# Redesigning a minibinder against a PIN-domain protein from Bernardetia

The target is a putative nucleic acid-binding protein from Bernardetia that contains a PIN domain, a fold common among RNA-cutting enzymes.

Target sequence: MNYILDTNILILLVKSKTFSEFFDQNYFSNSANTFFYTHITLGELDSISKQNQWGEKRLILLKNLLKGFNLVKSTSIDIVQNYGTIDAYSQGKLKNKPLPIGISARNMGKNDLWIAASTIVLKATLLTTDKDFDHLSPNFINIDLIDISTFY

The binder is a 72-residue minibinder.

Starting design: MFEFLKEFSRPKDIARIRSLFKKYVKEKGLNYPDVDDLSDEEFLDQIRFFFIRKRIAYLDKDGTFVPIDDDD

Predicted complex (target, then binder):
Amino acid sequence: MNYILDTNILILLVKSKTFSEFFDQNYFSNSANTFFYTHITLGELDSISKQNQWGEKRLILLKNLLKGFNLVKSTSIDIVQNYGTIDAYSQGKLKNKPLPIGISARNMGKNDLWIAASTIVLKATLLTTDKDFDHLSPNFINIDLIDISTFY
Amino acid sequence: MFEFLKEFSRPKDIARIRSLFKKYVKEKGLNYPDVDDLSDEEFLDQIRFFFIRKRIAYLDKDGTFVPIDDDD
Repeated sequence: MNYILDTNILILLVKSKTFSEFFDQNYFSNSANTFFYTHITLGELDSISKQNQWGEKRLILLKNLLKGFNLVKSTSIDIVQNYGTIDAYSQGKLKNKPLPIGISARNMGKNDLWIAASTIVLKATLLTTDKDFDHLSPNFINIDLIDISTFY
Repeated sequence: MFEFLKEFSRPKDIARIRSLFKKYVKEKGLNYPDVDDLSDEEFLDQIRFFFIRKRIAYLDKDGTFVPIDDDD
């Protein structure tokens, strides 16, 4: 299965032994799985590492992890068009495709929109800890939502 | 354990390192795919990723495997 990893998954893989063991058992152990990340996630990780003053050991560990994953190619027209579609849909403003009853309109973060649009085009499953994508499943993307409350 | 990781560092004798890795995965009871068909570069990248994903060690800039200390 092809997975796109969001930023929080990568942070947890770097910082948490317990999460890393869980992820190894449930995802890395299956050789059919392929893991991707976007330039958006690289930008977020760079910002977080600078804000939290990550040391050289942690940065090298992150580099080691990312080398085992695949960078999603740069933006295509399909990604751009999917960005616009899911943003309009998320706000309840897509013509002839209203949000289902019980799903509230929302303004998705711009980075999240790019990650979701990339997930659509790659036909991948989004691995995330964030419920902000839930309204896009199953109609636009497949989501694997990891509950991190058990890794404290 | 750390002396074992030194055997994988600066791997100038790749045939020896391949044998050490096969022995290691067998001793740990791990089922790991056959690596004999991989190039030396591909093989080294795979053992690097094996160690990082199991949180055993990371490969530093000098080509040395450094144990991950998670006690903190």

It sits against two stretches of the target, one running from L13 to S31 and the other from K57 to F69. Most of the work falls to the binder's third helix and the loop and strand just after it. On the helix, K54 forms a salt bridge with the target's D24, R53 reaches D24 and F28, and F49 and I52 supply greasy contacts. In the loop, R55 hydrogen-bonds to S20 and to the backbone of L13 and V14.

The poses and the binding outcomes below are all computed from predicted interfaces, and none has been measured. Each mutant is compared with the template, the best design so far, and replaces it only if it is predicted to bind better.

## A15S, D45L and K54R

After A15S, D45L and K54R, the predicted affinity for the target is higher, so all three mutations join the template. Position 15, on helix 2, has no steady target contact before or after. D45 only grazes the target's K67, and L45 loses even that. K54 already pairs with D24; R54 keeps the salt bridge and also lies against E21. An arginine between two acids is a plausible help, but the three changes came together and can't be ranked.

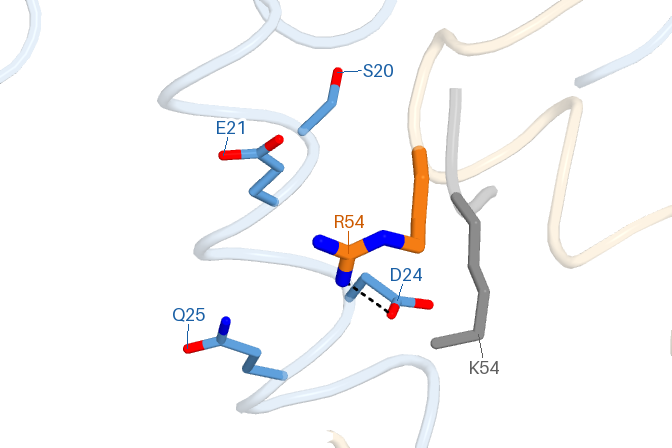
K54R in close-up, with the old side chain in gray, the new one in orange and target residues S20, E21, D24 and Q25 in blue. Only one of the repeated predictions is pictured each time, with dashes for its possible hydrogen bonds; a bond that most other predictions lack is treated as absent in the text.

## Y32A and R53L

Per the model, Y32A with R53L probably lowers affinity for the target, and the template stays. Y32, in the loop before helix 3, hydrogen-bonds to D24, and alanine has nothing to replace that with. R53 rests on F28 and bonds to the backbone of G68. L53 instead nestles among F23, D24, F28 and L65, while its own backbone bonds to S20. The binder shifts, and R55 loses its contact with V14 and K15. The lost tyrosine bond may be part of the cost, though the pair can't be separated.

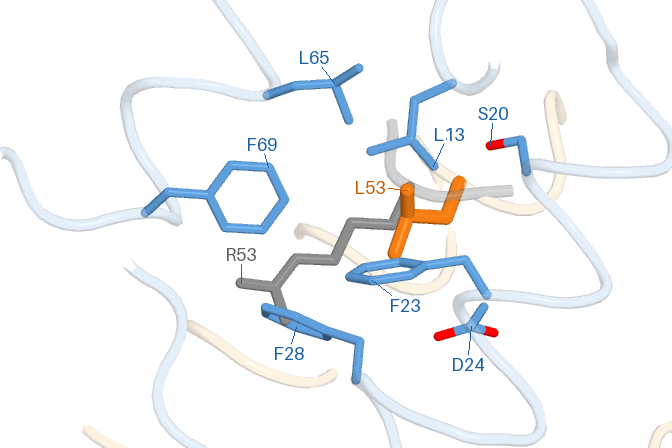
R53L in close-up, with target residues L13, S20, F23, D24, F28, L65 and F69.

## N31W and R55A

Should the binder carry N31W and R55A, its affinity for the target is predicted to fall sharply. The template stays. N31 is a loop residue that only brushes S29. R55 does far more, bonding to the backbone of V14 and lying along V14, K15, K17 and L61. With both changed, the model finds no trustworthy placement, so there are no new contacts to read. Alanine can't make arginine's side-chain hydrogen bonds, which is a likely contributor, but the bulky W31 is not cleared.

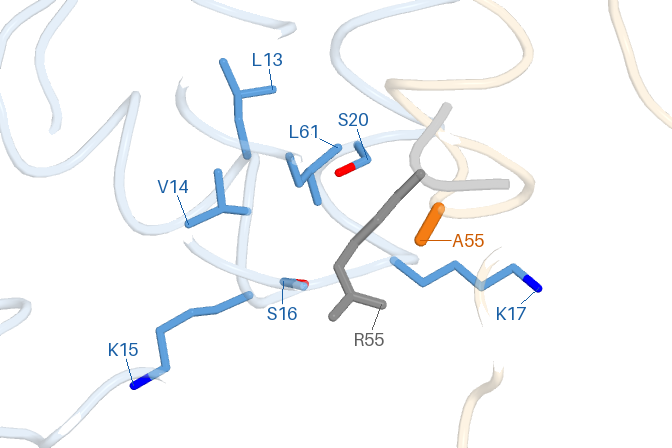
R55A in close-up, with target residues L13, V14, K15, S16, K17, S20 and L61.

## I52A

After I52A, the predicted affinity for the target is lower, and the template is kept. I52 faces N64 and L65 from helix 3. A52 still meets both, but with a much smaller side chain, so less hydrophobic contact is a reasonable explanation in this pose. Nearby, R53 loses its bond to the G68 backbone and R54 its contact with E21.

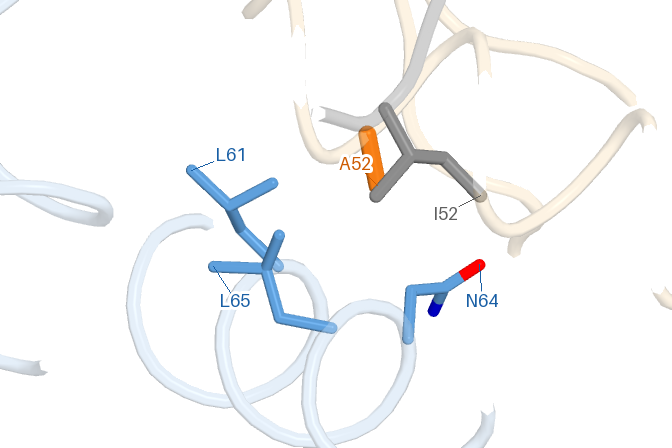
I52A in close-up, with target residues L61, N64 and L65.

## F49A and R53L

Per the model, F49A with R53L probably does not alter affinity for the target, so the template is unchanged. F49 lies against K67 and G68, whereas A49 reaches only F28. L53 again settles among F23, D24, F28 and L65, and the binder shifts. One greasy side chain may be making up for the loss of another. R55 again gives up V14 and K15.

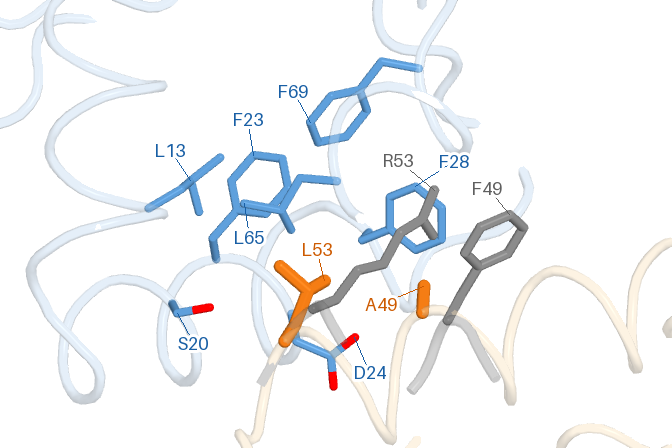
R53L and F49A in close-up, with target residues L13, S20, F23, D24, F28, L65 and F69.

## R53S

Should the binder carry R53S, its affinity for the target is predicted to rise, and S53 joins the template. This mutation stands alone, so the gain is its own. R53 gives up F28 and the G68 backbone; S53 sits by S20 and bonds to it through its backbone. The binder shifts, and F49 now lies among F23, D24, F28, L65 and F69, much the same place L53 took in the earlier mutants. A likely reason is size: serine is small enough to leave that greasy pocket to the phenylalanine.

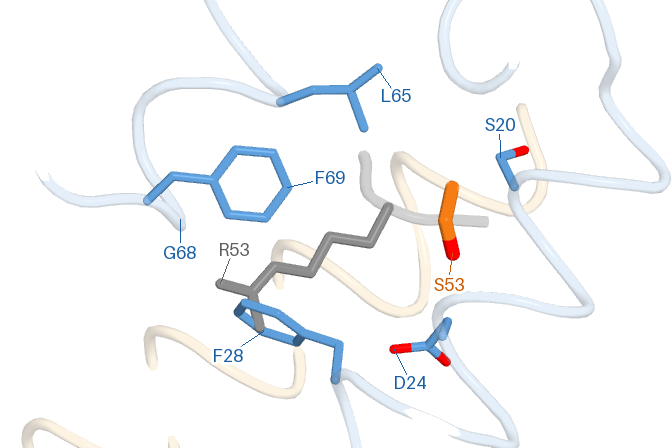
R53S in close-up, with target residues S20, D24, F28, L65, G68 and F69.

## Q46E and F49R

After Q46E and F49R, the predicted affinity for the target is far lower, and the template stays. Q46 bonds to the backbone of S29, while F49 fills the pocket just described. The model can't place this mutant with confidence. A charged arginine is a poor match for a pocket lined with phenylalanines and a leucine, which probably matters, though Q46E may add to the damage.

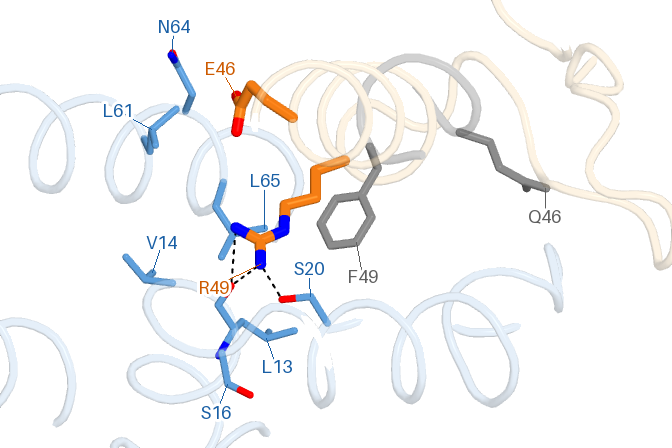
F49R and Q46E in close-up, with target residues L13, V14, S16, S20, L61, N64 and L65.

## L44V and Q46L

Per the model, L44V with Q46L probably leaves affinity for the target where it was, and neither mutation is kept. Position 44 has no steady target contact with either side chain. L46 can't make glutamine's bond to the S29 backbone, but it still lies against S29. In this pose that one hydrogen bond seems to be worth little, unless L44V hides a cost.

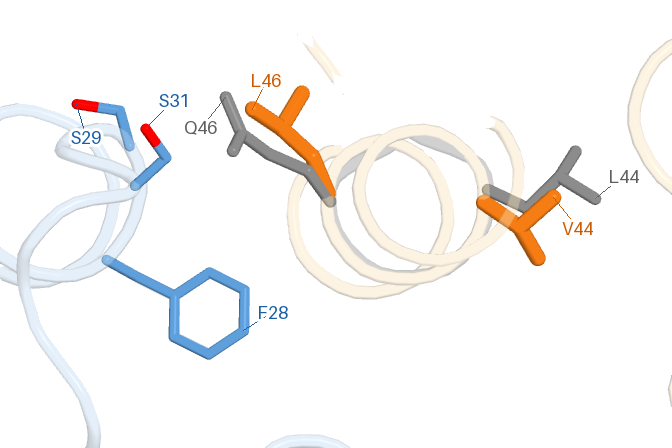
Q46L and L44V in close-up, with target residues F28, S29 and S31.

## R54Y and D72E

Should the binder carry R54Y and D72E, its affinity for the target is predicted to fall, so R54 and D72 remain. R54 forms a salt bridge with D24 and lies against E21. Y54 still touches both acids and adds a bond to Q25, but it has no positive charge to offer them, which is the probable loss. E72, near the tail, merely brushes K57.

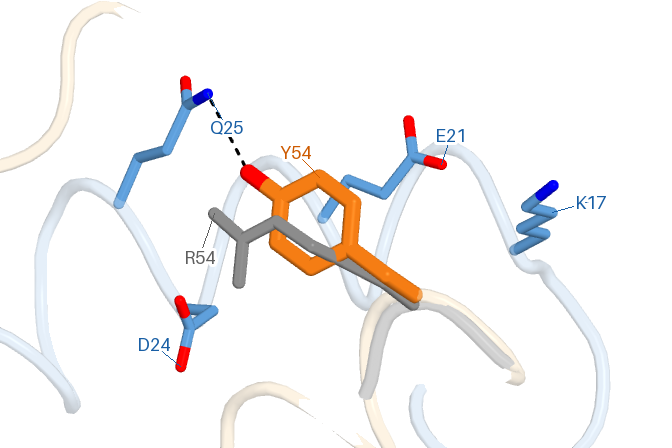
R54Y in close-up, with target residues K17, E21, D24 and Q25.

## I52A and K61E

After I52A and K61E, the predicted affinity for the target is higher, and both mutations join the template. A52 makes only light contact with L61, N64 and L65. K61, in a loop, gives up a salt bridge with the target's E56, and E61 just grazes K63. Elsewhere, Y32 settles against D24 and Q46 bonds to it. The direct contacts don't explain the gain. I52A did poorly alone in an earlier template, so either the new pose or K61E could make the difference.

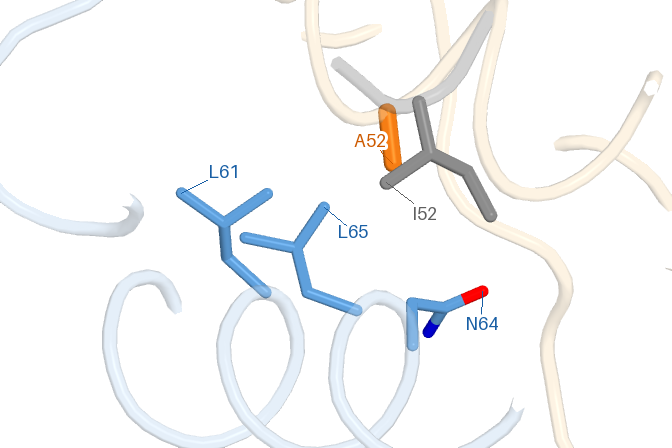
I52A in close-up, with target residues L61, N64 and L65.

## R55G, Y58I and D69S

Per the model, R55G, Y58I and D69S together probably cut affinity for the target severely, and none is kept. R55 bonds to S20 and to the backbone of L13 and V14, and G55 keeps only a faint touch on K17. I58, on the first strand, meets I60, L61 and N64 where tyrosine met I60 alone, and S69 gains a bond to K57. With contacts added at two sites and stripped from the third, the missing arginine is the likeliest culprit.

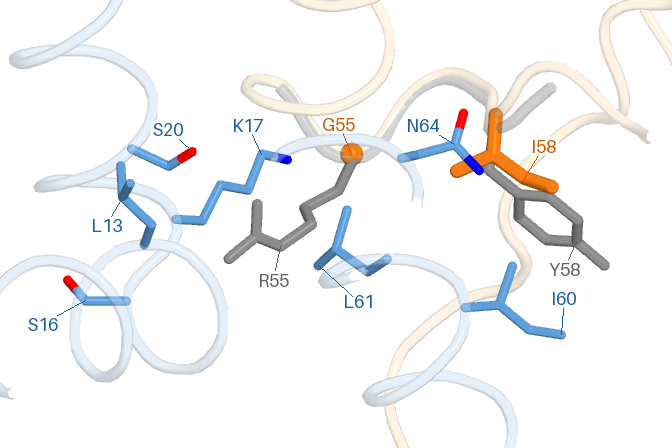
R55G and Y58I in close-up, with target residues L13, S16, K17, S20, I60, L61 and N64.

## L38M

Should the binder carry L38M, its affinity for the target is predicted to drop steeply, and L38 stays. This loop residue hardly meets S31, and M38 doesn't meet the target at all. Yet the whole binder moves: N31 loses its backbone bond to Q25, and Y32 lets go of D24. Both side chains are hydrophobic, and the contacts don't say why the swap is so costly.

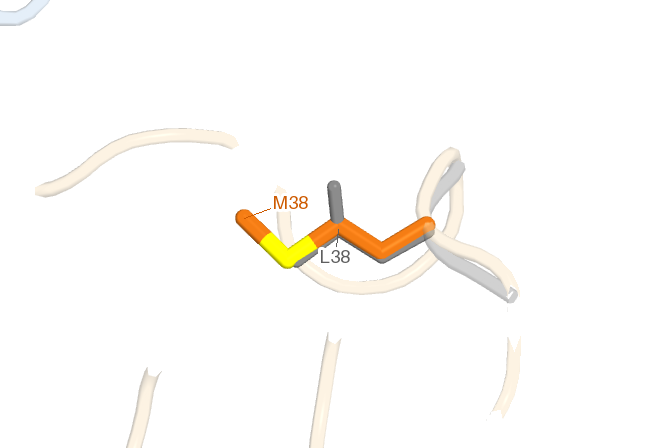
L38M in close-up, with the old binder laid onto the new pose and no target residue close enough to draw.

## N31Y and Y58N

After N31Y and Y58N, the predicted affinity for the target is far lower, and the template stands. N31 bonds to Q25 through its backbone, and Y58 rests on I60. The model has no reliable pose for the mutant. Polar, smaller asparagine is a weaker partner for an isoleucine, which may contribute, but N31Y could be equally to blame.

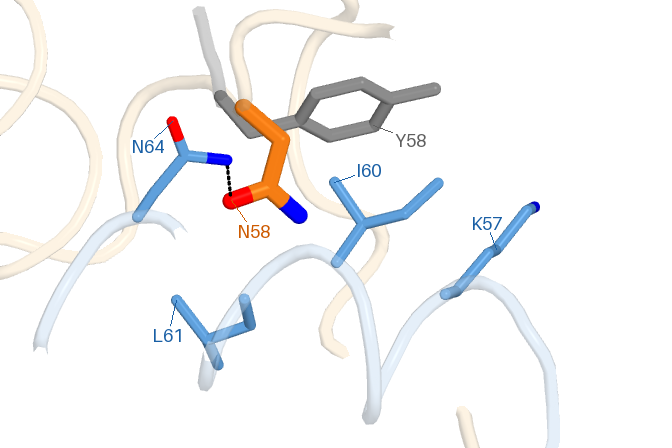
Y58N in close-up, with target residues K57, I60, L61 and N64.

## R55G

Per the model, R55G on its own probably lowers affinity for the target by a wide margin, so R55 stays. The pose is readable: the bonds to S20 and to the backbone of L13 and V14 vanish, along with the contact on L61. Glycine has no side chain with which to make them, and that likely accounts for the fall. It also shows that this change alone is enough to sink the earlier triple mutant.

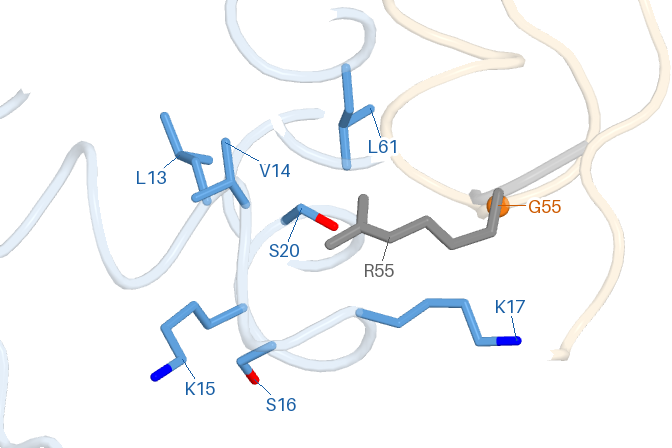
R55G in close-up, with target residues L13, V14, K15, S16, K17, S20 and L61.

## N31S, L45M and Q46N

Should the binder carry N31S, L45M and Q46N, its affinity for the target is predicted to fall a long way. The template is kept. N31's backbone bond to Q25, L45's contact with K67 and Q46's bond to D24 all disappear, and S53 loses its backbone bond to S20. Asparagine is shorter than glutamine and may fail to reach D24, but the three mutations can't be told apart.

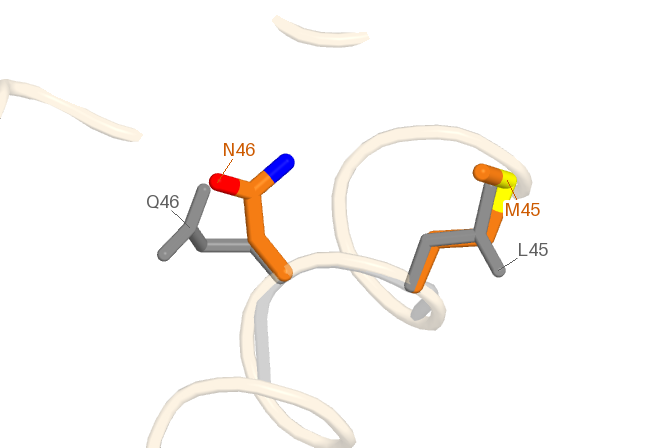
L45M and Q46N in close-up, with the old binder laid onto the new pose and no target residue close enough to draw.

## Y32K, R48N and A52T

After Y32K, R48N and A52T, the predicted affinity for the target is much lower, and the template remains. Y32 bonds to D24 and lies against S29, R48 bonds to N64 and lies along K67, and A52 lightly meets L61, N64 and L65. No confident placement emerges for the mutant. The shorter N48 may lose reach toward N64 and K67, but no single change can be blamed.

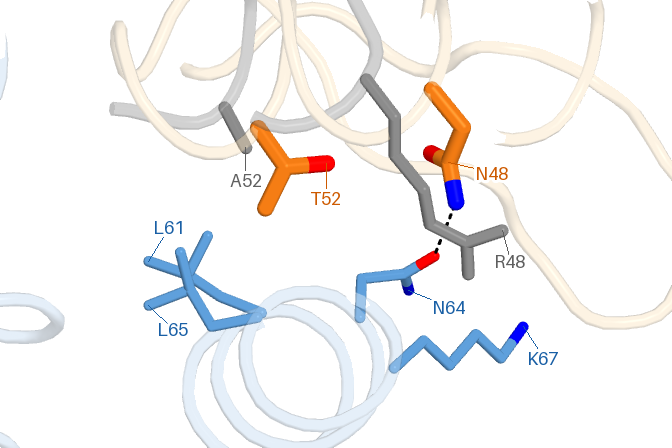
A52T and R48N in close-up, with target residues L61, N64, L65 and K67.

## The final design

The best design overall is the template that emerged from I52A and K61E. It carries A15S, D45L, I52A, R53S, K54R and K61E, and is predicted to bind far better than the starting design.

Final design: MFEFLKEFSRPKDISRIRSLFKKYVKEKGLNYPDVDDLSDEEFLLQIRFFFASRRIAYLDEDGTFVPIDDDD

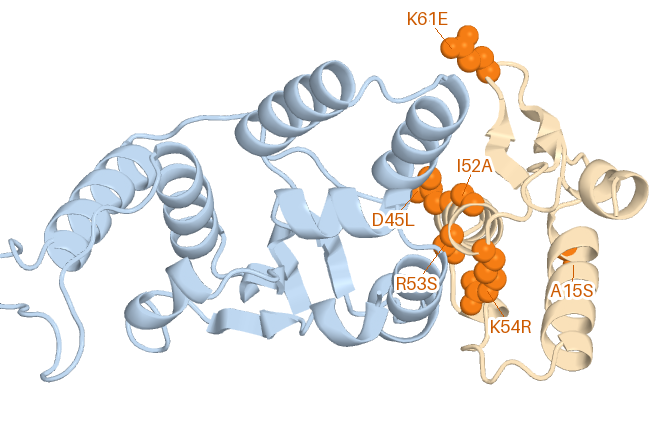
The whole final complex, with the target in pale blue, the binder in pale orange and the side chains that differ from the start as orange spheres.

## What this target wants from a binder

The predictions speak most clearly about position 55. They favor an arginine that can hydrogen-bond to S20 and the L13 and V14 backbone; glycine alone is very costly, and alanine fared badly in company. Next door, position 53 favors a small serine over arginine, and leucine never brought a gain. Position 54 appears to want a positive charge facing D24 and E21, since tyrosine did worse, albeit alongside D72E.

Position 49 probably suits an aromatic side chain among F23, F28, L65 and F69. Arginine there looks unwise, while alanine was tolerated only in an earlier pose with leucine at 53. Position 52 depends on its surroundings: alanine hurt in one template and was part of a gain in another.

Around the edge, the predictions favor keeping Y32 near D24, Y58 on I60, and L38 as it is, though only L38 was tested alone. Position 46 accepted leucine in one pose, but glutamine remains the safer choice. Above all, avoid stripping away the arginine at 55, putting charge into the greasy pocket, or assuming that a mutation judged in one pose will behave the same in another.